Interviewer: What surface does this antibody Fv cover on its target, a DUF7660 domain-containing protein from Actinomycetota?

Designer: It covers a hydrophobic and aromatic patch formed mostly by helices, together with an acidic loop and the target's C-terminal end. The structures and the effects on binding are all computed predictions, not measurements.

Interviewer: The target sequence is: MNMIESARRVTDRESLVEFVREMRDDLNSGDGSWENPTLERFLDALAAWCSESSAAEVVAPSWTLVAEMLGAASLYE

The starting design is: VH: EVQLVESGGGLVQPGGSLRLSCAASGFTFSDYAMSWVRQAPGKGLEWVSVISYSGYTNYADSVKGRFTISRHNSKNTLYLQMNSLRAEDTAVYYCARGPHRRMVWGQGTTVTVSS VL: DIVMTQSPSFLSASVGDRVTITCRASQGILSGFLAWYQQKPGKAPKLLIYAASKLQSGVPSRFSGSGSGTEFTLTISSLQPEDFATYYCQQFGSGRIITFGQGTKLEIK

Here is the predicted structure of the unmutated complex.
Amino acid sequence: MNMIESARRVTDRESLVEFVREMRDDLNSGDGSWENPTLERFLDALAAWCSESSAAEVVAPSWTLVAEMLGAASLYE
Amino acid sequence: EVQLVESGGGLVQPGGSLRLSCAASGFTFSDYAMSWVRQAPGKGLEWVSVISYSGYTNYADSVKGRFTISRHNSKNTLYLQMNSLRAEDTAVYYCARGPHRRMVWGQGTTVTVSS
Amino acid sequence: DIVMTQSPSFLSASVGDRVTITCRASQGILSGFLAWYQQKPGKAPKLLIYAASKLQSGVPSRFSGSGSGTEFTLTISSLQPEDFATYYCQQFGSGRIITFGQGTKLEIK
């Protein structure tokens, strides 16, 4: 799964739900693509990404931005 | 202070083998992915191999089947076993803490493959 | 795999000049995965910019980074003698692979 390309295709609530399910399936494949496959590592990465990403001084993030945060959290160190 | 110190470089004939070591200090070694990156004389940086915090490995196509990355977490040490060495493997080999948004680099160890 | 292409590969400039180096990715990347490194002869690379635009601690403020998607820039606002070096962009957001640009050598005019 190309995590970032898949995240960028998310535009609404339904596509976000599908993307998150694809993320779970990708994690469960056990192919070692995730840098942050444990809850602790994933949550640490999500916090770091949101803190360090320069993109968002937005009042309400878009569906795409949420998907990008989740996708990046699987990979960001 | 994070420090990475490479050793084991030297002169070797084509077809020979070398084992590089990298001693790490100043951070929790077992929490980080570690990489080898090389630089041929006068050339750019080329990623060689990675080992994740959990032991997953990957290699550049140019070294697959010849090089093996490994780690010993209780010794804070990263290794690169290099077999079937070729002239084009001649480079400075850097130990690096990464992939990471802020990679940390060692000073490098020189490998020369020459008849 | 993502290919990172820098331009120019070679740049001659004078002390005090404003210098811009560009890095293009073969596919879109998130800016958090993009970094810039400086390397002087005989030395290991040194981190300048991480997450495309974040200045690393201890790096002079004349260095700045920007960009998103497929195009990223490193700018030196007023070139100093110690800035003559080779500069690399780097990304890491795919398959535990680190990819470097080919480098930009910055020399004194």

Numbering is sequential along each chain, with binder residues marked heavy or light. What happens with heavy Y53I + light S31D + light R96N?

Designer: The variant ranks higher and becomes the template, the design that subsequent substitutions build on. In CDR-L1, light D31 hydrogen-bonds to target S53 and the S54 backbone, where serine had no consistent partner. In CDR-H2, heavy I53 keeps tyrosine's packing against target P37 and R41. In CDR-L3, light N96 gives up arginine's backbone hydrogen bonds and its salt bridge to target E35. No single substitution can be credited.

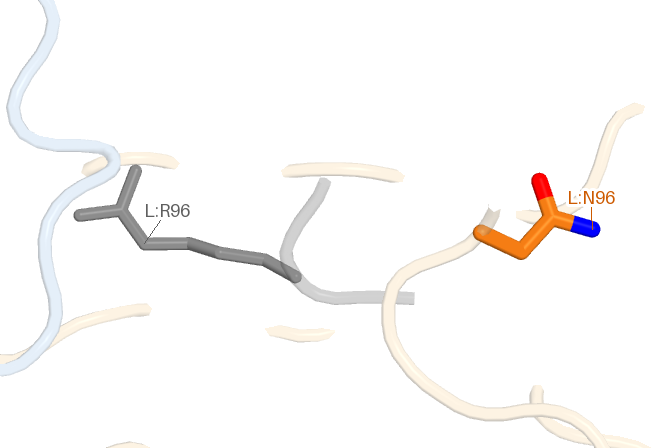
Light R96N, with the old binder laid onto the new pose, shows the old side chain in gray and the new in orange, while target residues, otherwise blue, are too distant to appear. Here and below, any dashes link polar atoms that lie close in one sampled model; the text follows the consensus of the predictions, so the two can differ.

Interviewer: What about heavy P99L, in CDR-H3?

Designer: Predicted binding is improved, and this becomes the template. Proline only grazes target E35 and E77, whereas leucine packs against E35. Heavy H100 also gains contact with target Y76, and light F92 with target L75. Greater reach or a freer backbone may help the loop settle.

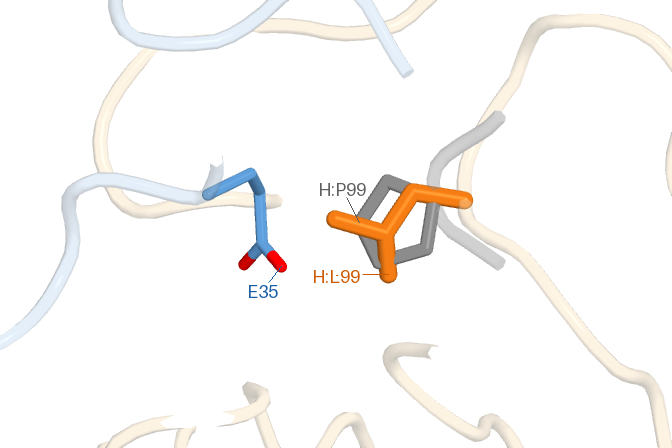
Heavy P99L is shown beside target E35.

Interviewer: And heavy L99I at the same position?

Designer: It ranks lower, so leucine stays. Both isomers pack against target E35, so that contact doesn't explain the difference. Light N96 loses a hydrogen bond it makes to target E35 in the template; perhaps branching nearer the backbone shifts the fit.

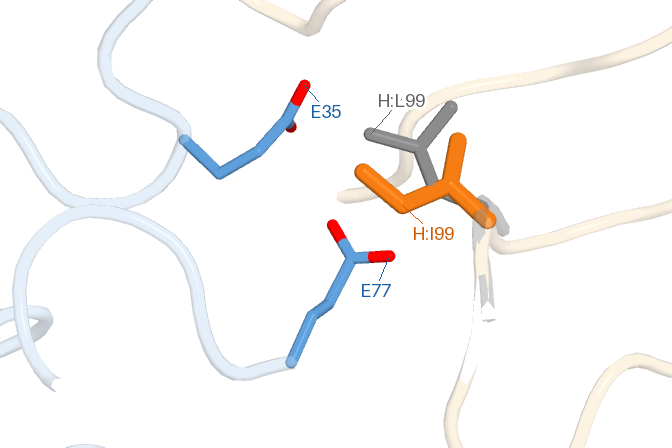
Heavy L99I is shown with target E35 and E77.

Interviewer: How does heavy Y56R fare in CDR-H2?

Designer: The modelled interaction gets weaker. Tyrosine lies along target D31, G32 and S33. Arginine hydrogen-bonds to the target D31 backbone but packs only against G32, and heavy S52, I53 and S54 each lose contacts. A flat ring seems to suit this loop better than a flexible, charged chain.

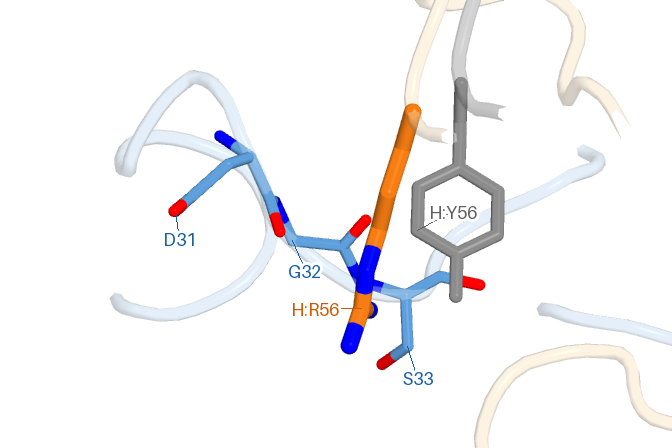
Heavy Y56R appears with target D31, G32 and S33.

Interviewer: What does light F33Y do in CDR-L1?

Designer: Predicted binding is sharply reduced. Phenylalanine sits among target I4, W49, A72 and Y76. Tyrosine adds a hydrogen bond to the A72 backbone, but both it and light L30 lose contact with target W49. Accommodating the hydroxyl probably disturbs the hydrophobic packing more than the bond repays.

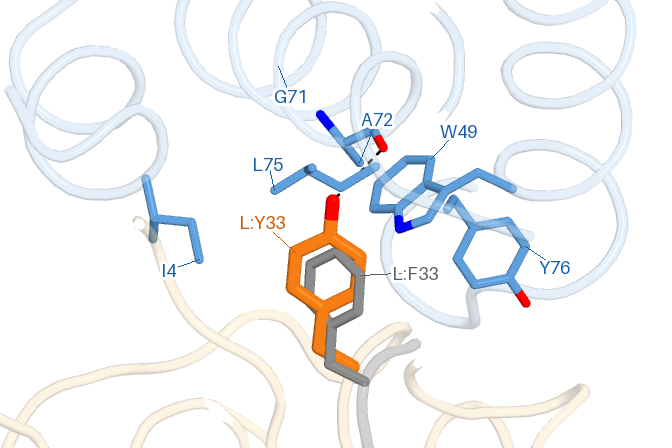
Light F33Y is shown among target I4, W49, A72, L75 and Y76.

Interviewer: Take heavy L99I + heavy R101Y + light F92Y + light S94R, across both CDR3 loops.

Designer: That ranks far lower, and the prediction cannot place the binder reliably. In the template, heavy L99 meets target E35, heavy R101 forms a salt bridge with target E52, and light F92 and S94 touch target L75 and N2, respectively. Without trustworthy new contacts, the cause remains open.

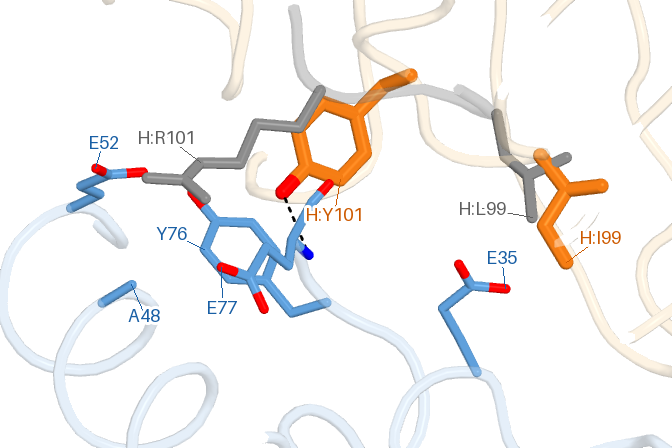
Heavy R101Y and L99I appear with target E35, E52, Y76 and E77.

Interviewer: And light G32P, in CDR-L1?

Designer: It is predicted to be deleterious. Glycine hardly reaches the target, while proline packs against target W49, S53 and Y76. However, light F33 loses target W49 and light D31 loses target S53. Proline may crowd its neighbours or bend their loop.

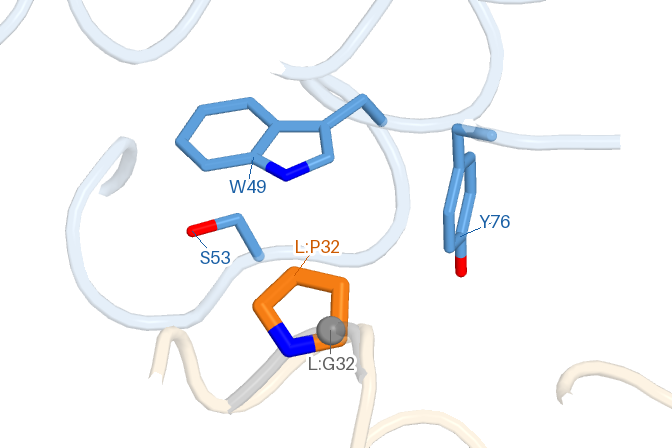
Light G32P is shown with target W49, S53 and Y76.

Interviewer: What comes of heavy S52G + heavy I53L + light G32Y + light Y50F?

Designer: The modelled interaction gets much weaker. CDR-H2 loses its hydrogen bond to the target G32 backbone and its packing against P37 and R41. Light Y32 makes broad contact around target W49, but light L30 loses that tryptophan, which may again reflect crowding. In the framework, light F50 still meets target E52. The individual effects can't be separated.

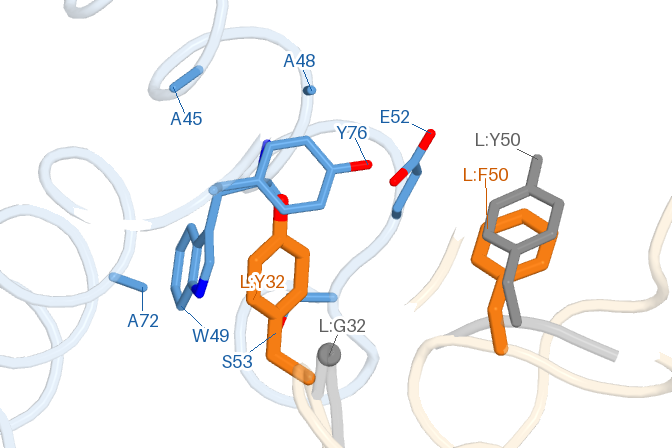
Light G32Y and Y50F appear with target residues including W49, E52, S53 and Y76.

Interviewer: How about heavy D31N + heavy Y32D + heavy L99S + light L30V?

Designer: This variant ranks far lower. Light L30 spans target I4, W49 and E68, while the shorter valine reaches only I4. In CDR-H1, heavy N31 keeps the backbone hydrogen bond to target R41, but heavy D32 brings a negative charge near target E77. Heavy S99 trades packing against target E35 for a hydrogen bond to E77. Lost packing and repulsion could both contribute.

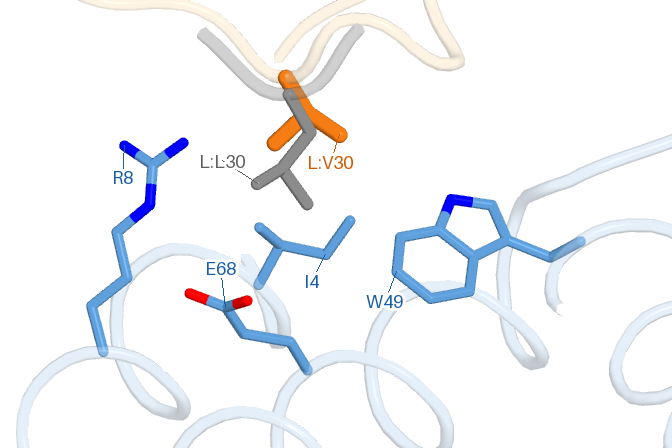
Light L30V is shown with target I4, R8, W49 and E68.

Interviewer: And heavy Y56A + heavy L99V + light I29Y + light S94E?

Designer: Predicted binding is greatly reduced. Heavy A56 scarcely reaches the loop that tyrosine covered, and neighbouring CDR-H2 contacts disappear. Heavy V99 still meets target E35, and light Y29 gains target I4, but light E94 sits near the like-charged target E5. The missing ring is a plausible contributor, though it isn't isolated here.

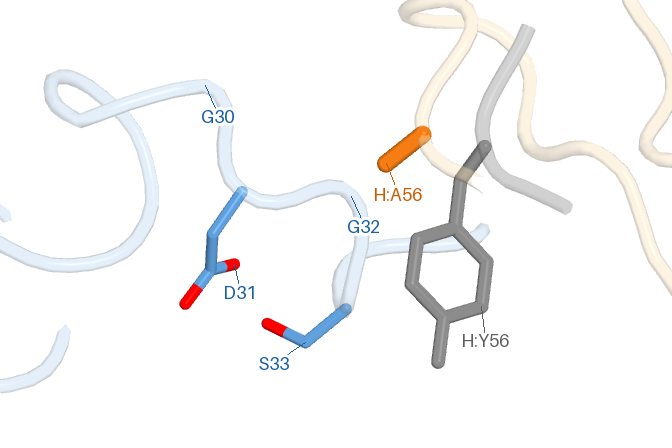
Heavy Y56A appears beside target G30, D31, G32 and S33.

Interviewer: What happens with light G32S + light F33D + light Y50H?

Designer: The combination is predicted to be strongly deleterious, with no dependable binding pose. In the template, light G32 skims the surface, light Y50 rests against target E52, and light F33 occupies the hydrophobic patch. Burying aspartate there would likely be costly, but that is an inference from chemistry.

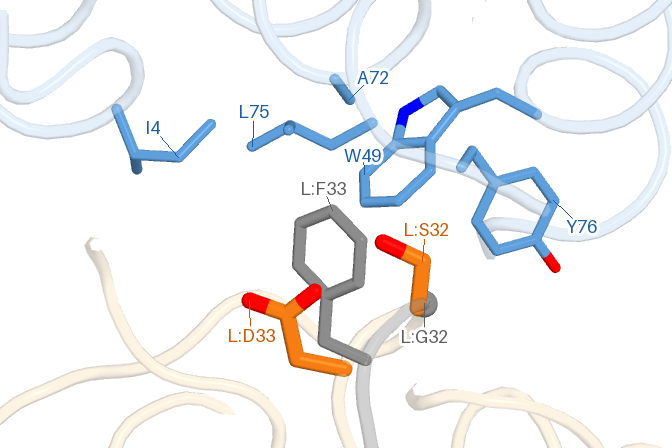
Light F33D and G32S, with the variant laid onto the template's pose, appear among target I4, W49, A72, L75 and Y76.

Interviewer: Consider heavy S52N + heavy I53F + heavy Y56R + heavy R101T.

Designer: It ranks lower. Heavy N52 switches its hydrogen bond from target G32 to E35, and heavy F53 retains target P37 and R41. Heavy R56 again covers less of the loop than tyrosine. Heavy T101 loses arginine's salt bridge to target E52 and its packing against Y76 and E77. Either of those last two substitutions might account for the drop.

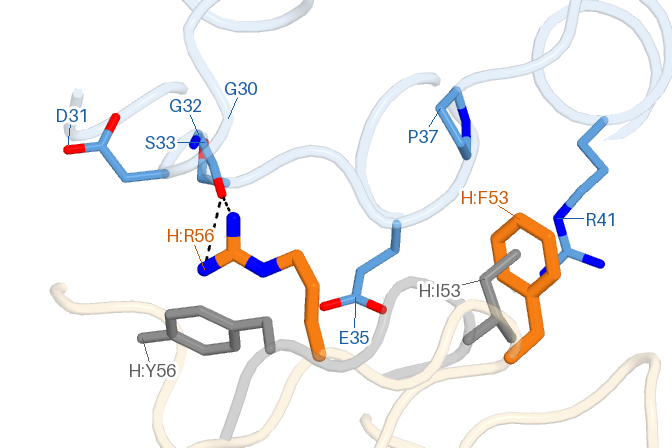
Heavy Y56R and I53F are shown with target residues including D31, G32, P37 and R41.

Interviewer: What about light Y50R + light K54R + light F92L + light G95K?

Designer: The modelled interaction gets stronger, and this becomes the template. Light R50 adds a salt bridge to its contact with target E52. In CDR-L2, light R54 keeps lysine's packing against target E52 and pairs with E57. Light K95 pairs with target D31, where glycine had no lasting contact, and light L92 retains target L75. Heavy R101 gives up its own bridge to target E52. Charge complementarity is a likely explanation, although the gain belongs to the whole set.

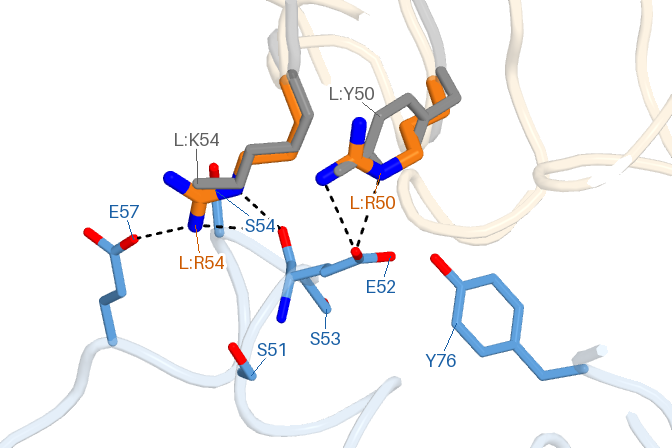
Light K54R and Y50R appear with target residues including E52 and E57.

Interviewer: And heavy H100S, in CDR-H3?

Designer: It is predicted to be roughly neutral, and the template keeps histidine. Serine loses the contact with target Y76, which suggests that this contact contributes little.

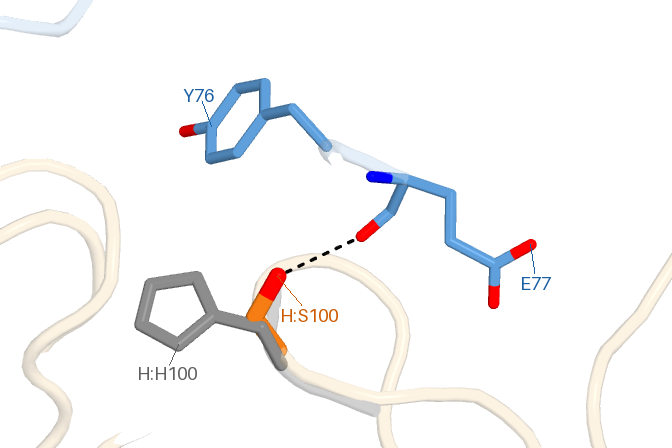
Heavy H100S is shown near target Y76 and E77.

Interviewer: How does heavy R101Y + light G28D + light D31I + light S94L fare?

Designer: It ranks far lower. Heavy Y101 preserves contacts with target Y76 and E77, light D28 gains a salt bridge to target R8, and light L94 packs against the target's N-terminus. Light I31, however, loses aspartate's hydrogen bonds to target S53, S54 and A55. That loss may matter, but no variant tests it alone.

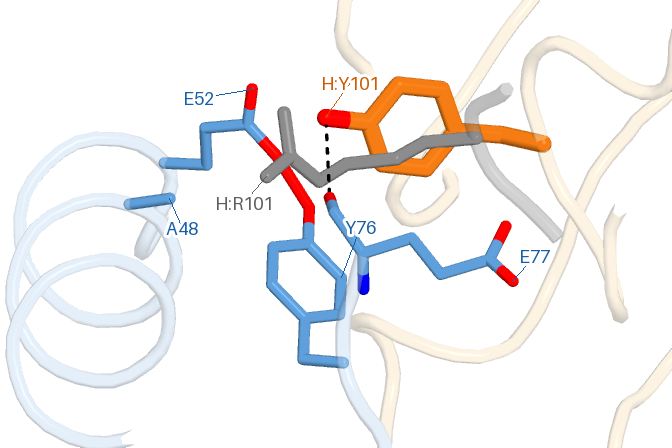
Heavy R101Y appears with target A48, E52, Y76 and E77.

Interviewer: Which design is best overall?

Designer: The one carrying heavy Y53I + P99L and light S31D + Y50R + K54R + F92L + G95K + R96N. It ranks far higher than the start, and its interface is confidently predicted.

Its sequence is: VH: EVQLVESGGGLVQPGGSLRLSCAASGFTFSDYAMSWVRQAPGKGLEWVSVISISGYTNYADSVKGRFTISRHNSKNTLYLQMNSLRAEDTAVYYCARGLHRRMVWGQGTTVTVSS VL: DIVMTQSPSFLSASVGDRVTITCRASQGILDGFLAWYQQKPGKAPKLLIRAASRLQSGVPSRFSGSGSGTEFTLTISSLQPEDFATYYCQQLGSKNIITFGQGTKLEIK

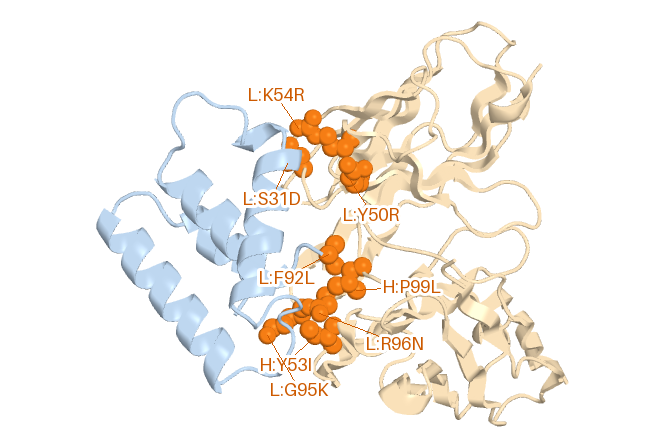
The final complex shows the target in pale blue and the binder in pale orange, with side chains that differ from the start as orange spheres.

Interviewer: So what does this target want from a binder?

Designer: The predictions favor nonpolar packing around target W49, supplied by leucine at light 30 and phenylalanine at light 33, with glycine at light 32 leaving them room. They favor tyrosine at heavy 56 along target D31 to S33, and leucine at heavy 99 against target E35. Heavy 100 appears more tolerant.

Around that core, on evidence from combined substitutions, they favor positive side chains at light 50, 54 and 95, facing target E52, E57 and D31. The same kind of evidence supports a hydrogen-bonding aspartate at light 31 and keeping arginine at heavy 101 against target Y76 and E77.

They argue against polar groups at light 33, bulk at light 32, removing the ring at heavy 56 and, less certainly, placing acids near target E5 or E77. Above all, they disfavor new contacts that come at the expense of the existing packing on target W49.